Q: The target is a gamma-glutamylcyclotransferase AIG2-like domain-containing protein from Bacteroidota: MNQTTVHQIFVYGSLRSGFNAPAYEYISRYFQLVAPAKVRGLLFDMGEYPAAVPTQQDHFLLGELYAIKQEEEFGWALDQLDEYEGINESPEDSPVSFKRELVEVITESGNTIAWIYWFSGSIADKPLIASGDVLEYLHQQQQKK

The starting antibody Fv, numbered sequentially along each chain, is: VH: QVQLQQSGAELVKPGASVKLSCKASGYTFTSYFMYWVKQRPGQGLEWIGEIDPEDGETNFNEKFKSKATLTVDKSSSTAYMQLSSLTSEDSAVYYCTRILLEPYWGQGTLVTVSA VL: DIQMTQSPASLSVSVGETVTITCRASENIYGFLAWYQQKQGKSPQLLVYAKHKLADGVPSRFSGSGSGTQYSLKINSLQSEDFGSYYCQHHFVLPITFGGGTKLEIK

Computed backbone of the complex, before any changes:
Amino acid sequence: MNQTTVHQIFVYGSLRSGFNAPAYEYISRYFQLVAPAKVRGLLFDMGEYPAAVPTQQDHFLLGELYAIKQEEEFGWALDQLDEYEGINESPEDSPVSFKRELVEVITESGNTIAWIYWFSGSIADKPLIASGDVLEYLHQQQQKK
Amino acid sequence: QVQLQQSGAELVKPGASVKLSCKASGYTFTSYFMYWVKQRPGQGLEWIGEIDPEDGETNFNEKFKSKATLTVDKSSSTAYMQLSSLTSEDSAVYYCTRILLEPYWGQGTLVTVSA
Amino acid sequence: DIQMTQSPASLSVSVGETVTITCRASENIYGFLAWYQQKQGKSPQLLVYAKHKLADGVPSRFSGSGSGTQYSLKINSLQSEDFGSYYCQHHFVLPITFGGGTKLEIK
């Protein structure tokens, strides 16, 4: 399969609706929500942002599947999202280290393929978000205070 | 090929209104936001606002909210901007543009407000 | 609103020199930054999007960089066709705003 023909993204962190990061305005403008979705992975609390890594375990990230509204603009949109995720910055300039990969995404109406941003740095000693749901986690963190 | 063809120059009196047009071709008009930008002579660029041609919903720079009205005609693939209560500060070149991802700009319409 | 402060406002330079134009955002814009070139009497033309990606047909002597609130456009070995005005623009959130511009004049 030609990877450049996949025009969908899966978001689980700050690009997800309800996280209330300003960057979601970009997602909502140029992408259409396809479905709530999940991807096999482990989610960690990095303090200032959530970060996910792939896993072979029965753990899932809960998030959203989006498709680009206009397919011809997908390359431009990914270039911009890569900057947001810090892919093009040196480790010395940014502690955030993400890589974009294709992944199988599970929805109620079936499985598909989308792009995800995986964290590629160290998760040593970071709290696991066991539910895989950053929104539920943040809500619970607010209730503890 | 994508084209944005703007209406011709306007010479108007203070207090009047003017309606500028921007005819789109070479793409699906309702699939992309249309933006309007102001440029005064020798000065920078100001974003006026945007319109979604699909449903006519708009967002404005607060500075222009009472000055500009944005509309579309889907059947002719044409966007319009009406400027009201013109003053000398409204003398500028006005661009329509489809920006943010793959940008395309109209050629600009000069509006001159002169008594 | 996010304010874009661009400097210098004008610059007089010779062909072959290296020029750096800077743009500061009043808050983090996460690389949602574009650079435009505008020649006298013409519409703006995209040079750089996503902070550092060159638009099609833009020569490699142009480069963008920066992060957070600080961004730069660099022109190496300036050519006579590079004179004109340059604008930064963010599109992180509405309203979209532009820098005040830099007029680049050939000395």

A: All structures and binding outcomes here are computed predictions, not measurements.

Q: In CDR-L3, light-chain Leu94 rests against target Arg29 and makes a backbone hydrogen bond to target Glu25. Does L94K reduce affinity?

A: Yes, predicted affinity falls sharply. The lysine touches Glu25 without that bond and brings a positive charge near Arg29, which probably repels it.

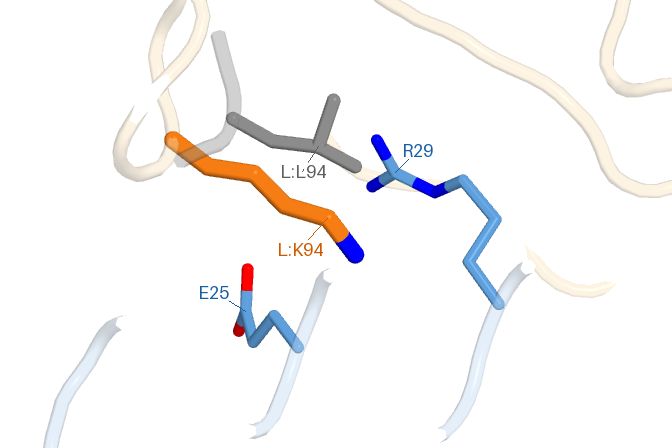
Light-chain L94K beside target Glu25 and Arg29, with the old side chain gray, the new one orange and target residues blue. In every panel, a dashed line is a polar contact in that particular model; the text counts only contacts that most of the models share.

Q: Heavy-chain Ser31 in CDR-H1 hydrogen-bonds to target Gln70, and Ile99 in CDR-H3 grazes target Tyr30. Is it true that S31K with I99D would leave binding unaffected?

A: No, predicted binding rises, and this becomes the working design. Lys31 holds Gln70 through a backbone bond, while Asp99 hydrogen-bonds to Tyr30 despite the like charge of target Glu73 nearby. The added bond may help, but neither mutation can be credited alone.

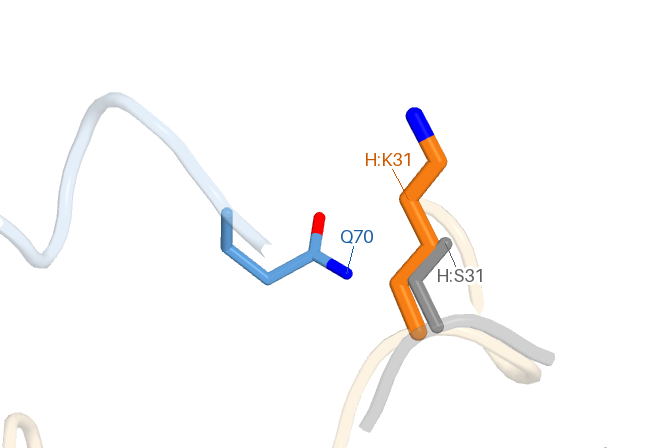
Heavy-chain S31K beside target Gln70.

Q: Light-chain Phe32 in CDR-L1 lies against target Tyr26, Gln80 and Tyr84. If the working design acquires F32V, which way does binding move?

A: Steeply downward, the predictions say. Valine only brushes Gln80, and light-chain His91 loses its hydrogen bond to that residue. Valine seems too small to replace a ring spanning both tyrosines.

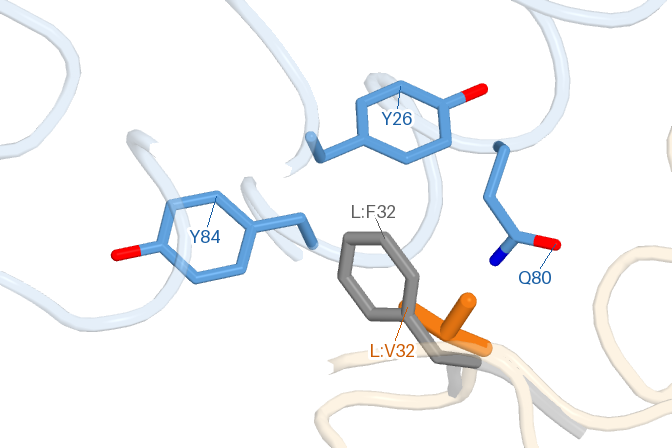
Light-chain F32V with target Tyr26, Gln80 and Tyr84.

Q: Light-chain His52 in CDR-L2 hydrogen-bonds to target Glu83 and touches target Asn88. Following H52S, how does the binder compare with the working design?

A: It is predicted to bind comparably, and histidine stays. Serine hardly reaches Glu83, and light-chain Lys53 loses its salt bridge to target Asp79, so these contacts appear dispensable.

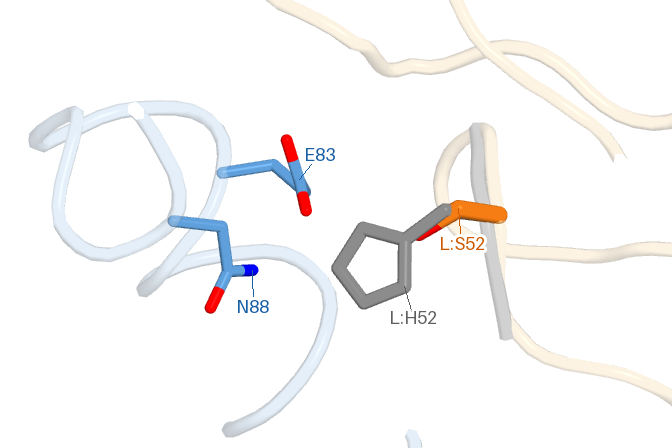
Light-chain H52S with target Glu83 and Asn88.

Q: Heavy-chain Leu100 in CDR-H3 only skims target Tyr30. Is L100S deleterious?

A: No, it is predicted to be advantageous, and it joins the working design. Serine itself just grazes target Glu73, but heavy-chain Asp99 gains a salt bridge to target Arg29, and heavy-chain Leu101 a backbone hydrogen bond to Glu73. Heavy-chain Asp99 and Glu102 also stop crowding Glu73 with negative charge. The smaller residue probably lets the loop settle better.

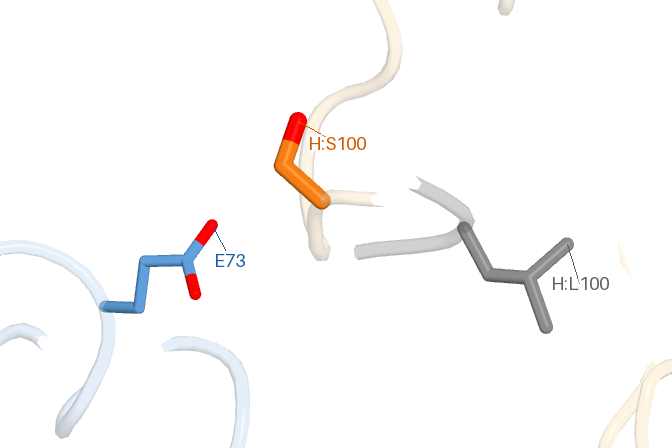
Heavy-chain L100S near target Glu73, with the old binder laid onto the new pose.

Q: Light-chain Phe32 contacts target Tyr26, Gln80 and Tyr84, while Tyr49 in the light-chain framework touches target Trp76 and hydrogen-bonds to target Asp79. Does F32I with Y49R improve recognition?

A: No, predicted recognition worsens greatly. Ile32 keeps only Gln80, and Arg49 keeps only Trp76, forming no salt bridge with Asp79. Lost aromatic packing is a plausible cause, though each mutation's share is unknown.

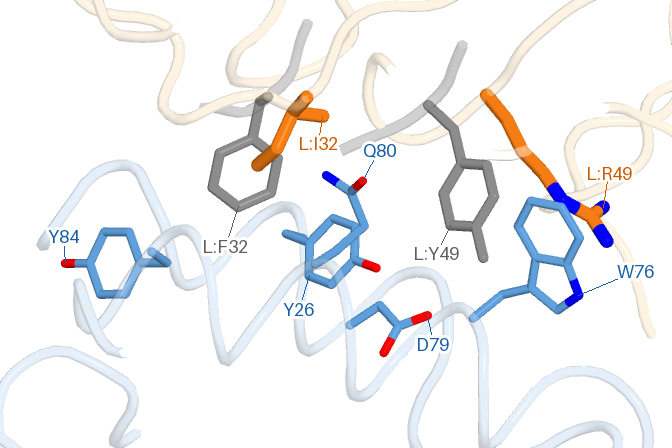
Light-chain F32I and Y49R with target Tyr26, Trp76, Asp79, Gln80 and Tyr84.

Q: Heavy-chain Leu101 in CDR-H3 nestles among target Tyr26, Tyr30, Glu73, Trp76 and Ala77, with a backbone bond to Glu73. Does L101P reduce affinity?

A: Yes, predicted affinity drops. Proline loses Tyr26 and, lacking an amide hydrogen, the backbone bond. These losses may outweigh a new salt bridge from heavy-chain Arg98 to Glu73.

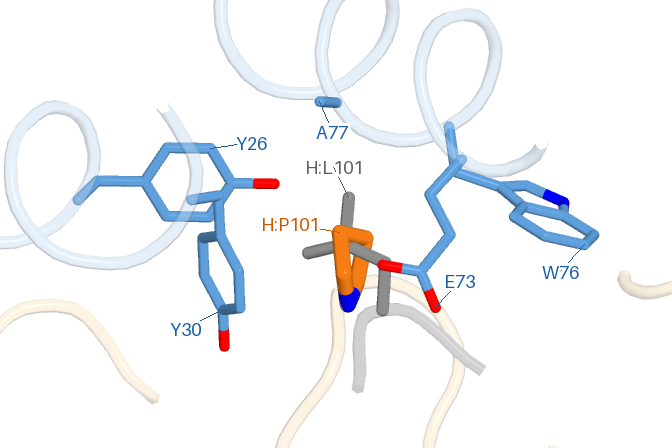
Heavy-chain L101P with target Tyr26, Tyr30, Glu73, Trp76 and Ala77.

Q: This round pairs the same mutation with heavy-chain Y32S in CDR-H1, where tyrosine touches target Gln70 and hydrogen-bonds to target Glu72. Would L101P with Y32S leave binding unaffected?

A: Yes, predicted binding is essentially unaffected, and neither is kept. Proline loses the same contacts as before, but heavy-chain Ser32 and Arg98 now hydrogen-bond to Gln70. Y32S seems to offset the proline's cost, perhaps through those bonds.

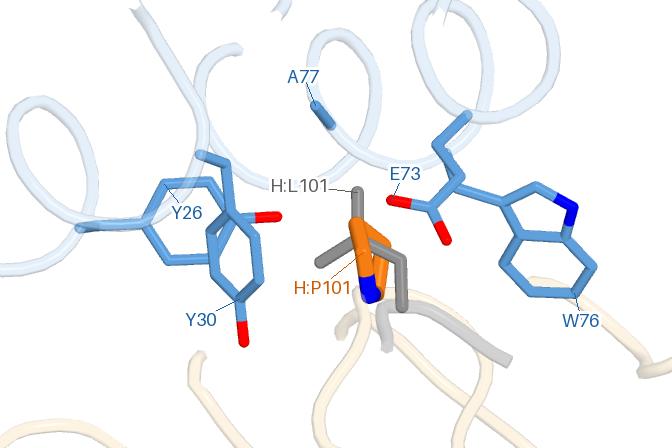
Heavy-chain L101P in the paired variant, with target Tyr26, Tyr30, Glu73, Trp76 and Ala77.

Q: Light-chain Tyr49 leans on target Trp76 and hydrogen-bonds to target Asp79. Which way would Y49F move binding?

A: Downward, according to the predictions. The ring still meets Trp76, but contact with Asp79 disappears, suggesting that the hydroxyl matters here.

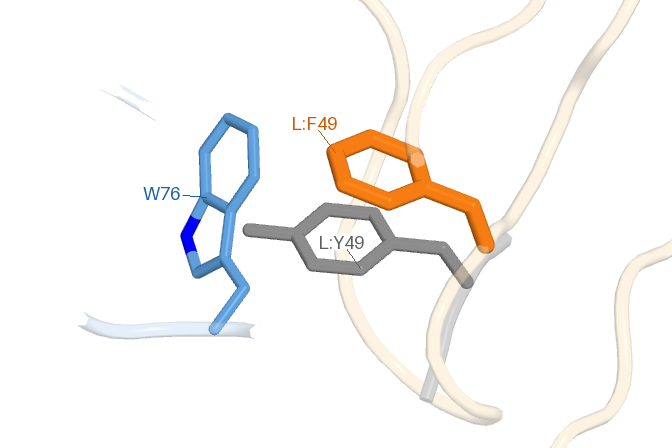
Light-chain Y49F beside target Trp76, with the old binder laid onto the new pose.

Q: Heavy-chain Glu50 in CDR-H2 forms a salt bridge with target Arg29. Following E50D together with light-chain Y49F, how does binding compare?

A: It is predicted to be far worse than the working design's. Asp50 has no stable target contact, Phe49 keeps only target Trp76, and the antibody shifts position. Since Y49F alone costs less, E50D appears to add harm, probably because aspartate is too short to reach Arg29.

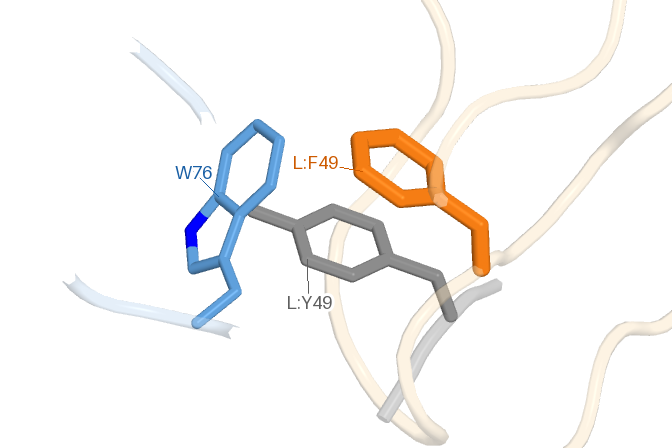
Light-chain Y49F in the paired variant beside target Trp76, with the old binder laid onto the new pose.

Q: Heavy-chain Lys31 rests on target Gln70. Is K31N deleterious?

A: No, it is predicted to be neutral, so lysine remains. Asparagine keeps the contact and adds a hydrogen bond to Gln70, which may merely replace one to water.

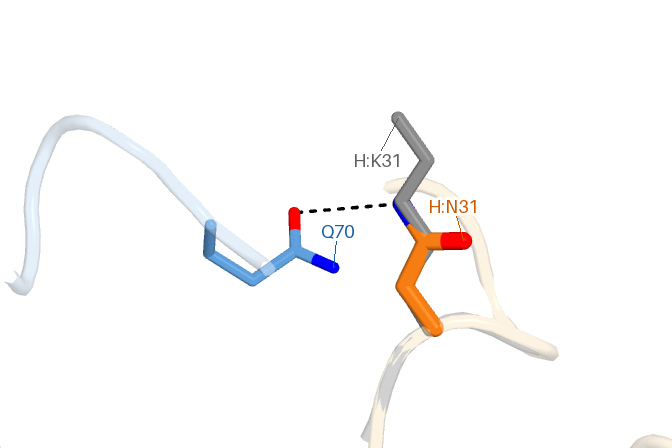
Heavy-chain K31N beside target Gln70.

Q: Light-chain Tyr30 in CDR-L1 sits against target Tyr84. Does Y30F improve recognition?

A: No, predicted recognition is unaffected, and tyrosine stays. Phenylalanine also meets Tyr84, so this hydroxyl seems unnecessary.

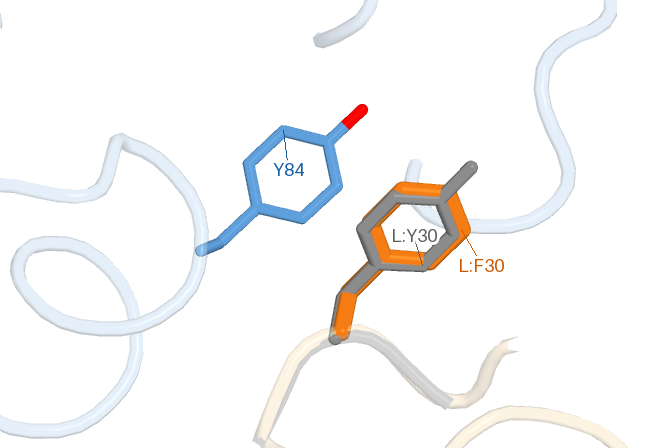
Light-chain Y30F beside target Tyr84.

Q: Light-chain Ala50 in CDR-L2 is tucked against target Asp79 and Gln80. Does A50K reduce affinity?

A: Yes, predicted affinity falls greatly. No reliable arrangement of the complex emerges, so contacts cannot explain the drop. Lysine may simply not fit, despite the acidic residues nearby.

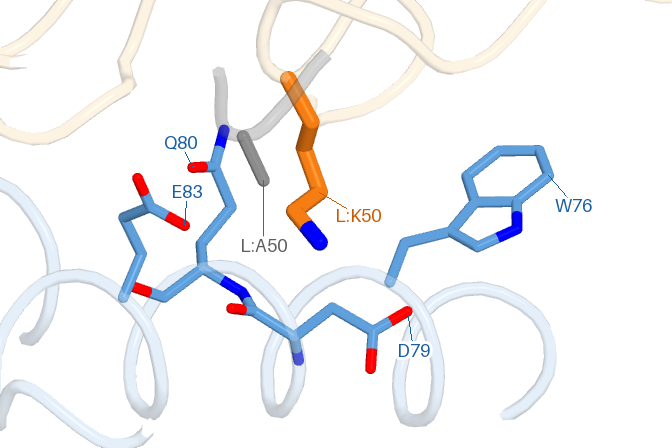
Light-chain A50K with target Trp76, Asp79, Gln80 and Glu83.

Q: Heavy-chain Tyr32 contacts target Gln70 and Glu72, and light-chain Tyr30 contacts target Tyr84. Is it true that Y32S with Y30G would leave binding unaffected?

A: No, predicted binding drops. Ser32 hydrogen-bonds to Gln70 but loses Glu72, while Gly30 scarcely reaches Tyr84. Lost packing against Tyr84 could be responsible, but neither mutation is tried alone.

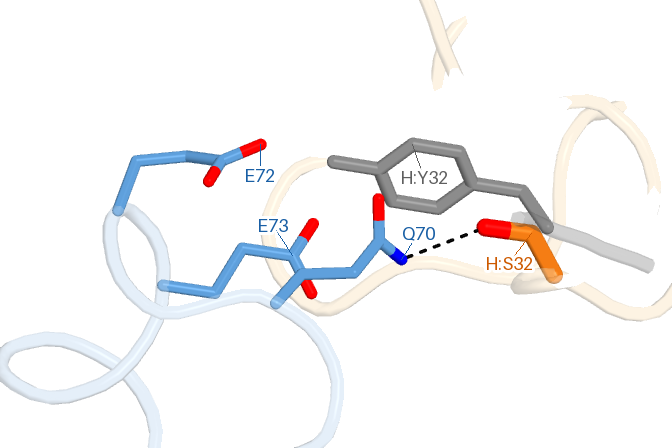
Heavy-chain Y32S with target Gln70, Glu72 and Glu73.

Q: Heavy-chain Leu101 sits among target Tyr26, Tyr30, Glu73, Trp76 and Ala77, and light-chain Tyr30 meets target Tyr84. Is heavy-chain L101K with light-chain Y30N deleterious?

A: Yes, the pair is predicted to be deleterious. Lys101 retains only Trp76 and the backbone bond to Glu73, while Asn30 still touches Tyr84. A charge probably suits the leucine's largely aromatic surroundings poorly, though Y30N may contribute.

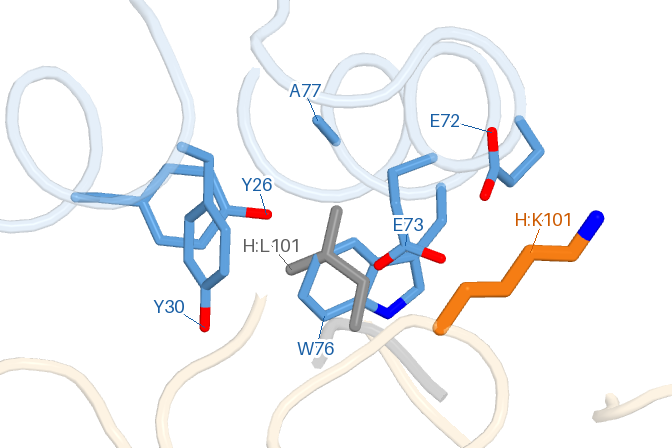
Heavy-chain L101K with target Tyr26, Tyr30, Glu72, Glu73, Trp76 and Ala77.

Q: Heavy-chain Lys31 touches target Gln70, and light-chain His52 contacts target Glu83 and Asn88. Does K31T with H52N improve recognition?

A: No, predicted recognition is about the same, and neither is adopted. Thr31 only grazes Gln70, as Asn52 does Glu83, again suggesting that both positions contribute little.

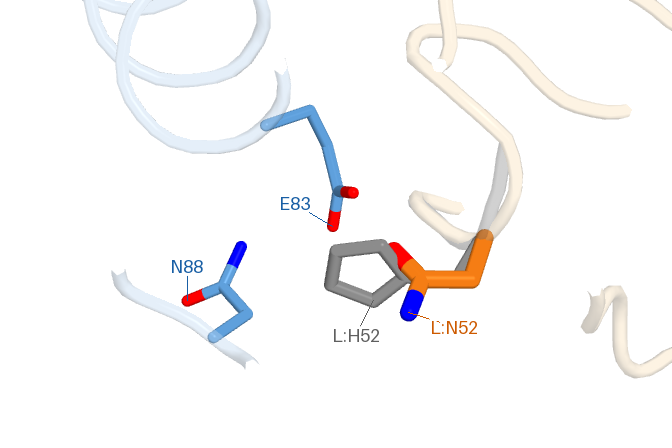
Light-chain H52N with target Glu83 and Asn88.

Q: Which design comes out best overall?

A: The one carrying heavy-chain S31K, I99D and L100S, with the light chain unchanged. Its interface is confidently modelled, and it is predicted to bind better than the start: VH: QVQLQQSGAELVKPGASVKLSCKASGYTFTKYFMYWVKQRPGQGLEWIGEIDPEDGETNFNEKFKSKATLTVDKSSSTAYMQLSSLTSEDSAVYYCTRDSLEPYWGQGTLVTVSA VL: DIQMTQSPASLSVSVGETVTITCRASENIYGFLAWYQQKQGKSPQLLVYAKHKLADGVPSRFSGSGSGTQYSLKINSLQSEDFGSYYCQHHFVLPITFGGGTKLEIK

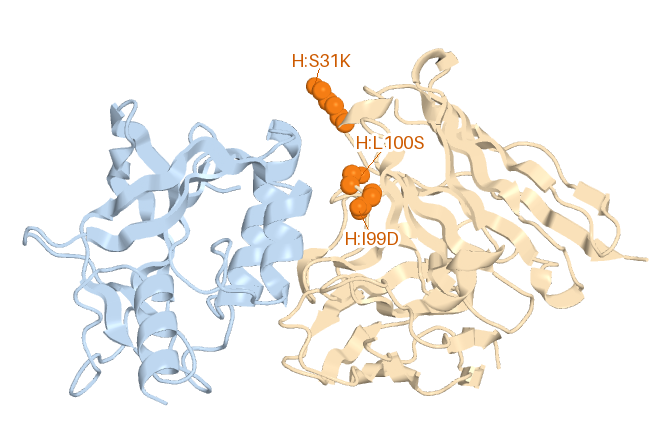
The whole final complex, with the target pale blue, the binder pale orange and side chains that differ from the start as orange spheres.

Q: What does this target want from a binder?

A: The predictions favor nonpolar packing against its helices: leucine at heavy-chain 101 among target Tyr26, Tyr30 and Trp76, phenylalanine at light-chain 32 across target Tyr26, Gln80 and Tyr84, and probably a ring at light-chain 30. Around that core, they favor heavy-chain Glu50 and Asp99 pairing with target Arg29, a small serine at heavy-chain 100, light-chain Tyr49 bonding to target Asp79, and a compact alanine at light-chain 50. Heavy-chain 31 and light-chain 52 tolerate the polar replacements tried.

They disfavor positive charge beside target Arg29, lysine at light-chain 50, shrinking light-chain Phe32, shortening heavy-chain Glu50, removing the hydroxyl of light-chain Tyr49, and an uncompensated proline at heavy-chain 101.